Shaping a minibinder against a YokE-like PH domain

A phenylalanine on one of the target's strands lies at the center of this site, with tyrosines and a glutamate nearby and a loop tipped with leucine to one side. The target is a YokE-like PH domain-containing protein from Loigolactobacillus bifermentans, possibly just one domain of it, and the binder is a three-helix protein of 73 residues. All the structures and changes in binding described here come from computation, not experiment.

Target sequence: MLEPVSHGSIWDEVIEMNTYLEIIENQQAQFCYTNLYFTADSLQLTYTAGKQSTRRDTLDLTQIKQGIQDEFLGATRISFHYGDREYVFFSQGNGIIEYLTDHLGDQLVKIARTENAS

Starting binder: NPLTAEQARDMAGFLQRRVDDLEREVRERGEDKSDEVAELARRVQDFLENAADSPDAQDAINEMFQILRELAQ

Modelled complex:
């Protein structure tokens, strides 16, 4: 762990998480395992989607659109659009939902479900 | 940069839990796709037992997720 020396005694600790990520583009979905972390103005995603290269997406937080928190088959799901892609995250017991909501905040609309109503 | 076997097992384990939930929903709603869901469950189990360290693991996981999405519609 690198701890910067600063005049304000603040440390620039980046909290990273690893979780499942579904990327949907042109109606094709790819399920990946990603490392992610937030900076002051971006979400950084590093994931493997092919044989030769780790891919990295830098998502400008001001360009994230249509953020939704709902449920998918018993898992809490957070999704949003960025450009022509939809990024989808799922709860897995590691705190990813809380991490995303802490940083995305009011950009997410929570969908109340009455799915069991007849 | 290929998916590790540990990562593949973790992703397939998540899939398995989602398929179990789908089986429950299909049964509760009386939908006529229980055979397709059971087939997907078997594919995920076979993957966990036999294929997580295969060079094809990423493609297999993506295919199983695509099937799950189609059945969950």
């Amino acid at each position: 762990m690198l701890e910067p020396v600063s005049h304000g005694s603040i440390w620039d600790e980046v909290i990273e998480m690893n979780t499942y990520l579904e990327i949907i583009e042109n109606q094709q979905a790819q399920f990946c395992y990603t490392n992610l972390y937030f900076t002051a103005d971006s979400l950084q995603l590093t994931y493997t989607a092919g044989k030769q290269s780790t891919r990295r997406d830098t998502l400008d937080l001001t360009q994230i659109k249509q953020g939704i928190q709902d449920e998918f088959l018993g898992a809490t799901r957070i999704s949003f659009h960025y450009g022509d892609r939809e990024y989808v995250f799922f709860s897995q017991g590691n705190g990813i939902i809380e991490y995303l909501t802490d940083h995305l905040g009011d950009q997410l609309v929570k969908i109340a479900r009455t799915e069991n109503a007849s | 940069n290929p998916l590790t076997a540990e990562q593949a097992r973790d992703m397939a384990g998540f899939l398995q839990r989602r398929v179990d939930d789908l089986e429950r929903e299909v049964r509760e709603r009386g939908e006529d796709k229980s055979d397709e869901v059971a087939e997907l469950a078997r594919r995920v189990q076979d993957f966990l037992e036999n294929a997580a360290d295969s060079p094809d693991a990423q493609d297999a996981i993506n295919e199983m997720f695509q099937i799950l999405r189609e059945l969950a519609q």

Residues belong to the binder unless marked as the target's. At the start, M11 and F14 of helix 1 and I61 and F65 of helix 3 surround that central phenylalanine, target F31. R18, D21, L22 and L68 gather around target L73 in the loop, and R69 forms a salt bridge with target E22. Each step mutates the best design so far and is compared with it.

Step 1. Q: What does L68F, in helix 3, do to the complex?
A: It is predicted to destabilize it greatly. Leucine rests against target F72 and L73, and phenylalanine reaches the same residues, but R18 loses its packing against target L73. The larger, rigid ring probably crowds the loop without finding a new partner. L68 stays.

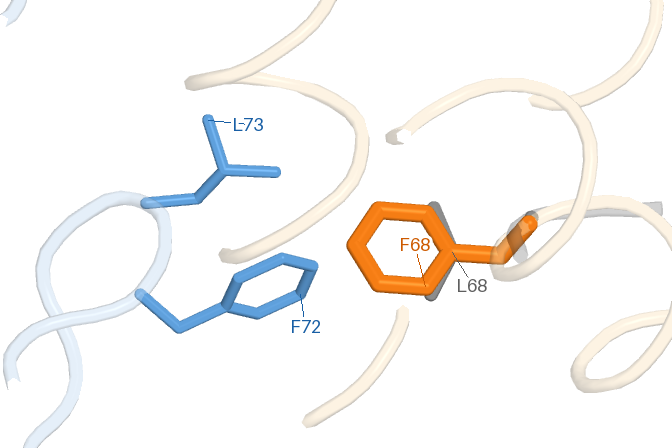
L68F beside target F72 and L73, with the old side chain in gray, the new one in orange and target residues in blue. Throughout, dashed lines are the polar contacts of just the one model drawn; the description keeps to bonds found in a majority of the models.

Step 2. Q: How does the binder fare with L22Y and E25Q in helix 1, plus Q58D and F65L in helix 3?
A: It is predicted to bind far more weakly, so the set is dropped. Y22 still meets target L73, Q25 remains marginal and L65 still meets target F31. D58, however, lacks the glutamine's hydrogen bond to the backbone of target F31. Although F14 gains contact with target Q92, D21 leaves target L73 and L68 leaves target F72. Any of these mutations could contribute to the loss.

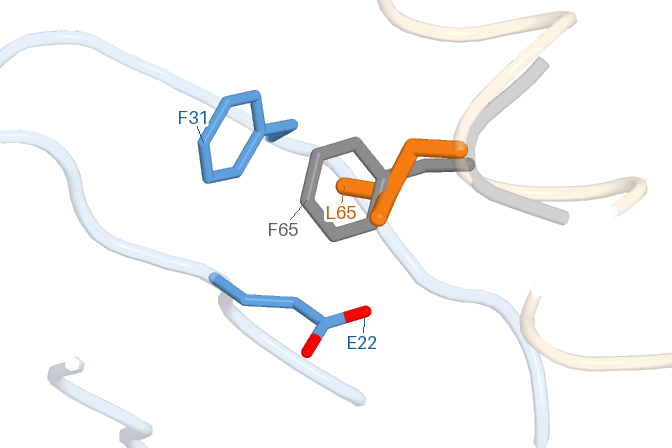
F65L with target E22 and F31.

Step 3. Q: What follows from R18L and L22V in helix 1, with R69Y in helix 3?
A: Predicted affinity decreases sharply, and the starting design stands. The variant cannot be placed reliably on the target, so only the old contacts can guide us. Leucine cannot replace the hydrogen bond from R18 to the backbone of target L73, valine has less reach than L22, and tyrosine cannot form a salt bridge with target E22.

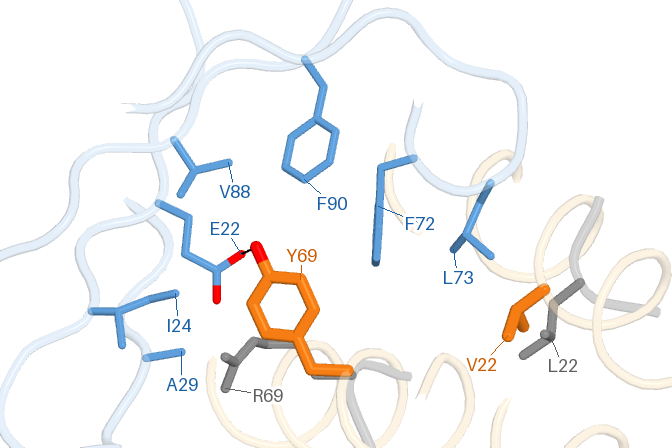
R69Y and L22V amid target residues including E22, F72, L73 and F90.

Step 4. Q: What about L22M in helix 1, together with N62D, L68M and R69Y in helix 3?
A: The combination is computed to be highly unfavorable and is discarded. Both methionines keep the leucines' partners, and D62 retains a hydrogen bond to the backbone of target F31 while losing contact with target Q30. Y69 trades the salt bridge for a hydrogen bond to target E22 and lies against target F72 and F90. Meanwhile D21 slips off target L73, and I61 off target F31. New aromatic contacts evidently need not make up for what is lost.

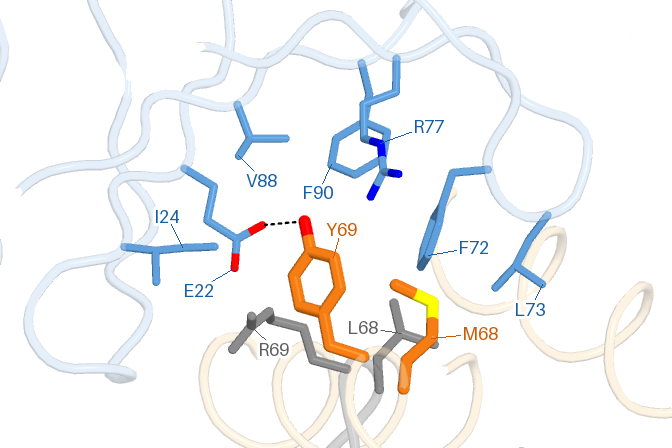
R69Y and L68M with target residues including E22, F72, L73 and F90.

Step 5. Q: What is the effect of R43W alone, in helix 2?
A: The variant is far inferior by the score and is not kept. R43 has no lasting contact with the target, yet with tryptophan there the computation finds no dependable binding arrangement. The contacts do not explain this result.

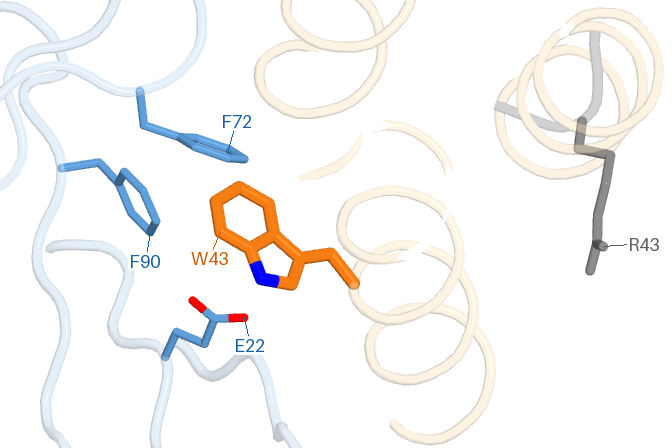
R43W, with the variant laid onto the earlier design's pose, and target E22, F72 and F90.

Step 6. Q: How does L3Y, in the loop before helix 1, affect binding?
A: Predicted affinity decreases, and L3 is retained. Leucine only grazes target Y33, while tyrosine settles on no target residue at all. I61 also loses contact with target F31, which suggests that a change at the rim can disturb packing at the center.

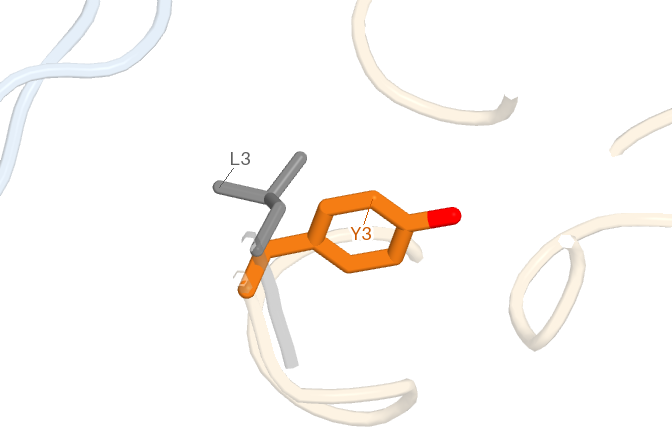
L3Y, with the old binder laid onto the new pose and no target residue close enough to draw.

Step 7. Q: What happens with L22I in helix 1 and N62L, R69L and A72P in helix 3?
A: The set is predicted to destabilize the complex severely and is set aside. No trustworthy model of the complex emerges. The leucines remove polar groups that bonded to the backbone of target F31 and to target E22. Proline may also distort the end of helix 3 near the target's loop, but these effects cannot be separated.

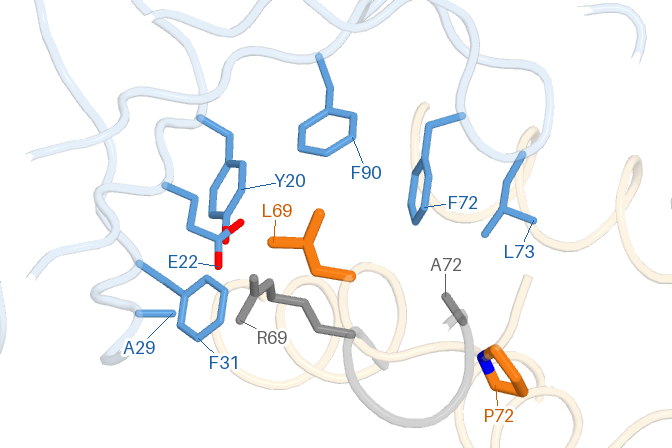
R69L and A72P with target residues including E22, F31, F72 and L73.

Step 8. Q: Where do F14L, L22V and R29H in helix 1, with F65A in helix 3, leave the design?
A: It is predicted to bind much more weakly, so nothing carries forward. Its position on the target is again uncertain. F14 had nestled among target Y20, F31, A75 and F90, F65 had covered target F31, and R29 had paired with target E115. Shrinking both rings plausibly hollows out the hydrophobic center.

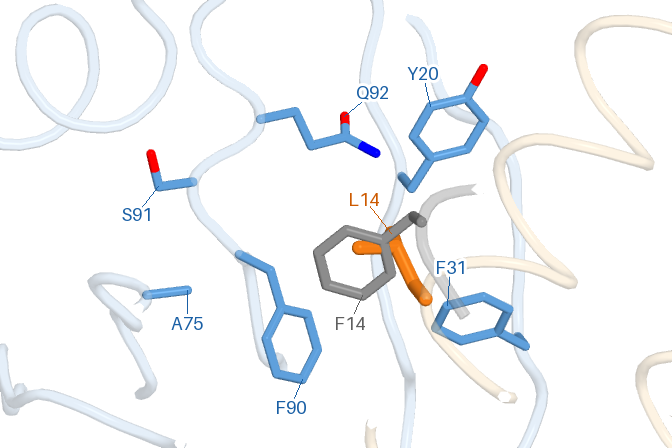
F14L with target Y20, F31, A75, F90, S91 and Q92.

Step 9. Q: What comes of one mutation in each helix, D21E, A51G and F65Y?
A: The binder is predicted to bind more tightly and becomes the best design so far. Y65 keeps the ring against target F31, adds contact with target E22 and F90, and hydrogen bonds to target E22. E21 still lies against target L73, and G51 is away from the interface. L15 now reaches target F31, and Q66 bonds to the backbone of target A29. Tyrosine suits a spot where aromatic surface borders a carboxylate, making it the likeliest contributor, though it is not tested alone.

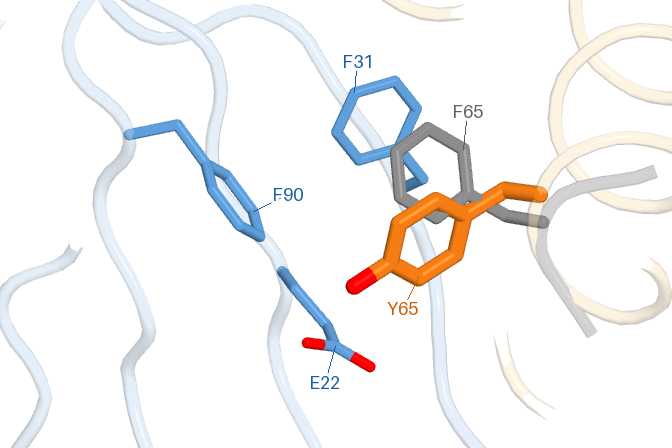
F65Y with target E22, F31 and F90.

Step 10. Q: What does Q66L, in helix 3, do?
A: It is computed to be favorable and is carried forward. Glutamine's hydrogen bond to the backbone of target A29 gives way to nonpolar contact between leucine and that alanine. This mutation comes alone, so the gain is its own. An exposed hydrogen bond competes with water, and covering a small hydrophobic patch may be worth more.

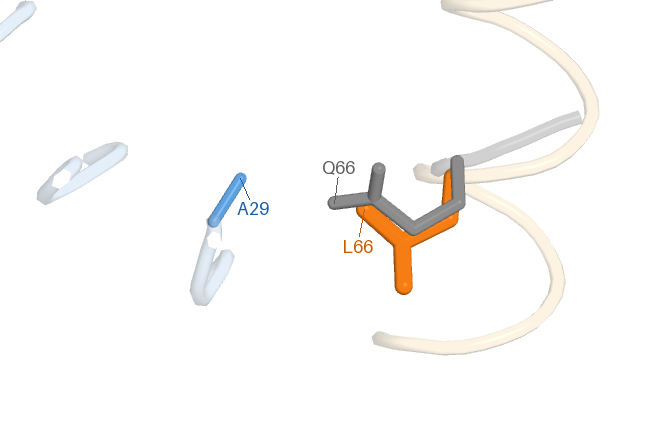
Q66L beside target A29.

Step 11. Q: And N62G, one turn earlier in helix 3?
A: Predicted affinity is about the same, so N62 stays. Asparagine rests on target Q30 and bonds to the backbone of target F31, whereas glycine merely skims the surface. The binder shifts: L3 meets target F31, Q7 meets target Y20, and M11 exchanges target Y20 and C32 for target E22. D10 loses a hydrogen bond to target Q92. The gains and losses appear to cancel.

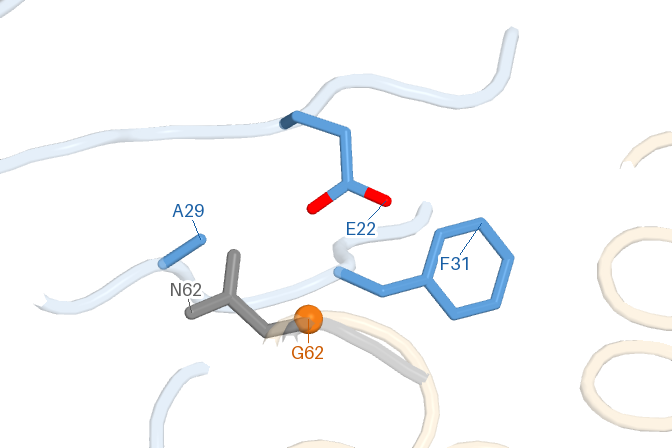
N62G, with the old binder laid onto the new pose, near target E22, A29 and F31.

Step 12. Q: How do D10G and R17E in helix 1, R43W in helix 2 and A60T in helix 3 work out together?
A: They are predicted to stabilize the complex, and all are kept. D10 had touched target Y20 and hydrogen bonded to it and to target Q92, while G10 keeps only a backbone hydrogen bond to target Y20. E17 gives up a faint contact with that tyrosine, and W43 and T60 make no stable target contact. The contacts do not account for the gain. R43W, so costly alone in step 5, is accommodated here, so its effect seems to depend on the surrounding sequence.

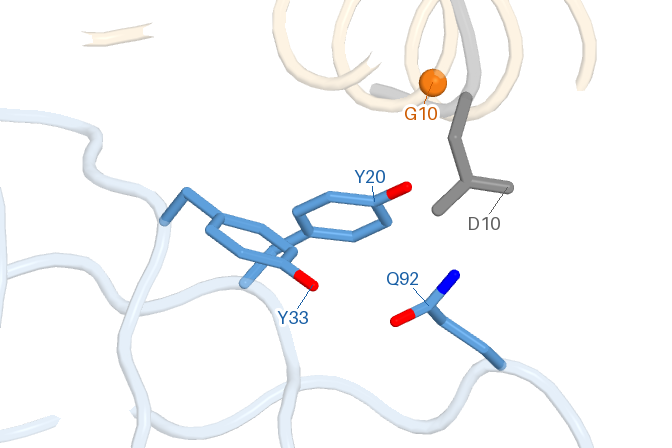
D10G with target Y20, Y33 and Q92.

Step 13. Q: What results from L3F in the opening loop, with F14L, E21N and E25D in helix 1?
A: Predicted affinity decreases steeply, and the step 12 design holds. F3 gains target C32 and Y33, N21 adds a hydrogen bond to the backbone of target L73, and D25 stays peripheral. But L14 loses the whole pocket that phenylalanine filled and only brushes target Q92. The backbone bond to target Y20 passes from G10 to Q7, M11 leaves target Y33, and L15 leaves target F31. As in step 8, losing the F14 ring is a strong suspect, though not an isolated one.

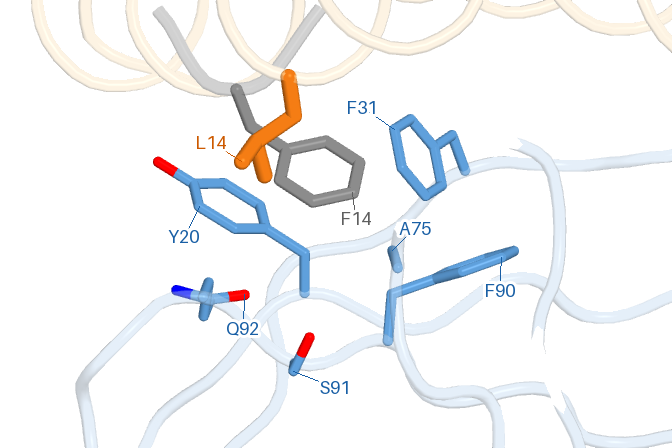
F14L amid target Y20, F31, A75, F90, S91 and Q92.

Step 14. Q: What about the loop mutations L3F and D56S, with L22I in helix 1?
A: This variant is inferior by the score and is left behind. F3 finds no steady partner this time, and I22 preserves the contact with target L73. Serine gives up the salt bridge between D56 and target K51, and M11 loses target Y33. The missing charge pair is one plausible cost.

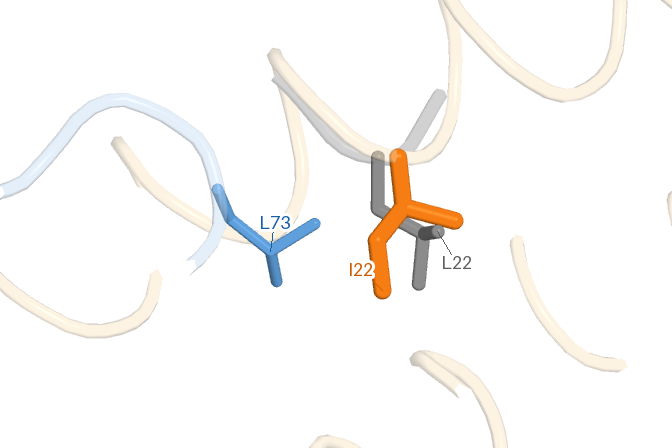
L22I beside target L73.

Step 15. Q: How does the complex respond to P2L and D56V in the loops and L15K in helix 1?
A: The mutations are computed to be strongly unfavorable and are not adopted. The model leaves the binder's placement unresolved. P2 had only light contact with target T48 and Q52. Lysine puts a charge where L15 met the ring of target F31, and valine cannot pair with target K51, so either could be harmful.

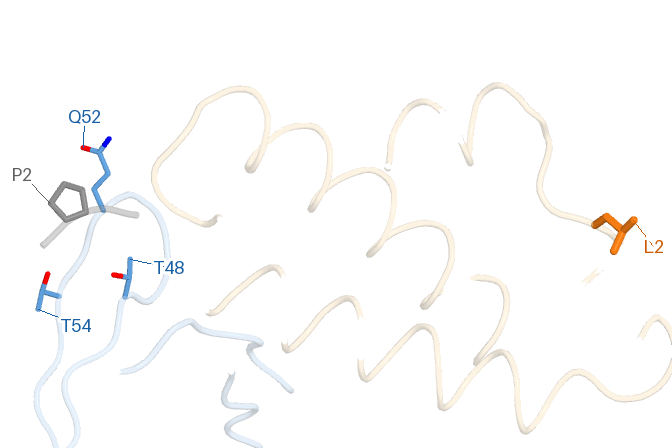
P2L, with the variant laid onto the earlier design's pose, near target T48, Q52 and T54.

Step 16. Q: What do R29Q in helix 1 and Q58D and R69S in helix 3 bring?
A: The binder is predicted to bind more weakly, leaving the best design so far unchanged. Position 29 has no steady target contact before or after. As in step 2, D58 loses the bond to the backbone of target F31 and only skirts target G50 and K51. S69 forfeits the salt bridge with target E22, and F14 loses target A75. The longer polar side chains probably reach partners that their replacements cannot.

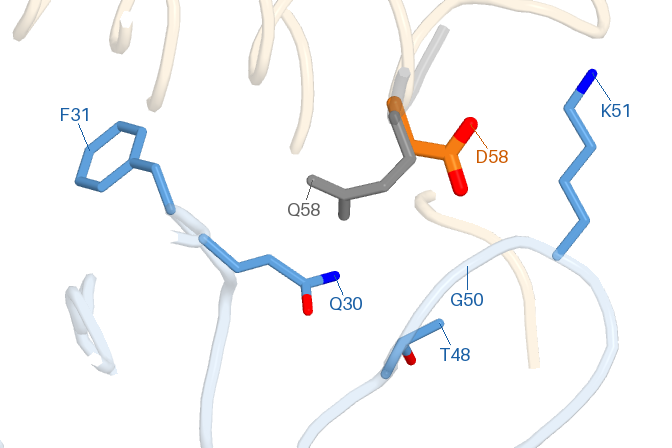
Q58D with target Q30, F31, T48, G50 and K51.

Step 17. Q: What is the effect of L3F in the opening loop, L15Y in helix 1 and L68F in helix 3?
A: They are predicted to destabilize the complex substantially and are dropped. The binder shifts, bringing F3 onto target F31 and Y65 onto target F72. Y15 trades contact with target F31 for a hydrogen bond to target E22, while F68 keeps the leucine's partners. G10 loses its bond to target Y20, and M11 loses target C32 and Y33. The added bulk may pry helix 1 from its seat.

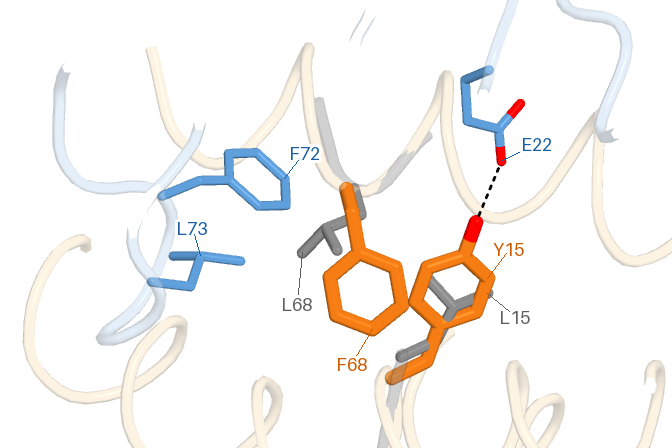
L68F and L15Y, with the old binder laid onto the new pose, near target E22, F72 and L73.

The best design overall comes from step 12 and carries D10G, R17E, D21E, R43W, A51G, A60T, F65Y and Q66L. It is far superior to the start by the score, and its interface is predicted with confidence.

Final binder: NPLTAEQARGMAGFLQERVDELEREVRERGEDKSDEVAELARWVQDFLENGADSPDAQDTINEMYLILRELAQ

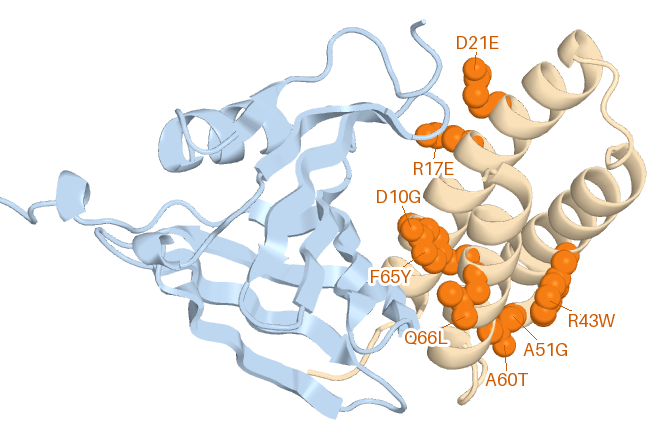
The whole final complex, with the target in pale blue, the binder in pale orange and side chains that differ from the start as orange spheres.

What does this target want? The predictions favor a hydrophobic center around target F31, built from M11, L15, I61 and aromatic rings at 14 and 65. Phenylalanine suits position 14, while tyrosine at 65 can also bond to target E22. Leucine is favored over glutamine at 66, beside target A29, and over phenylalanine at 68, beside target F72 and L73. The best design also holds target L73 with R18, E21 and L22, and keeps Q58 on the backbone of target F31, R69 with target E22 and D56 with target K51. N62, by contrast, can become glycine at little predicted cost.

The predictions disfavor aromatic rings at 3 and 68. They also argue against shrinking 14 or 65, putting lysine or tyrosine at 15, and removing the polar links at 18, 56, 58 and 69, though these warnings rest on mutations made in groups.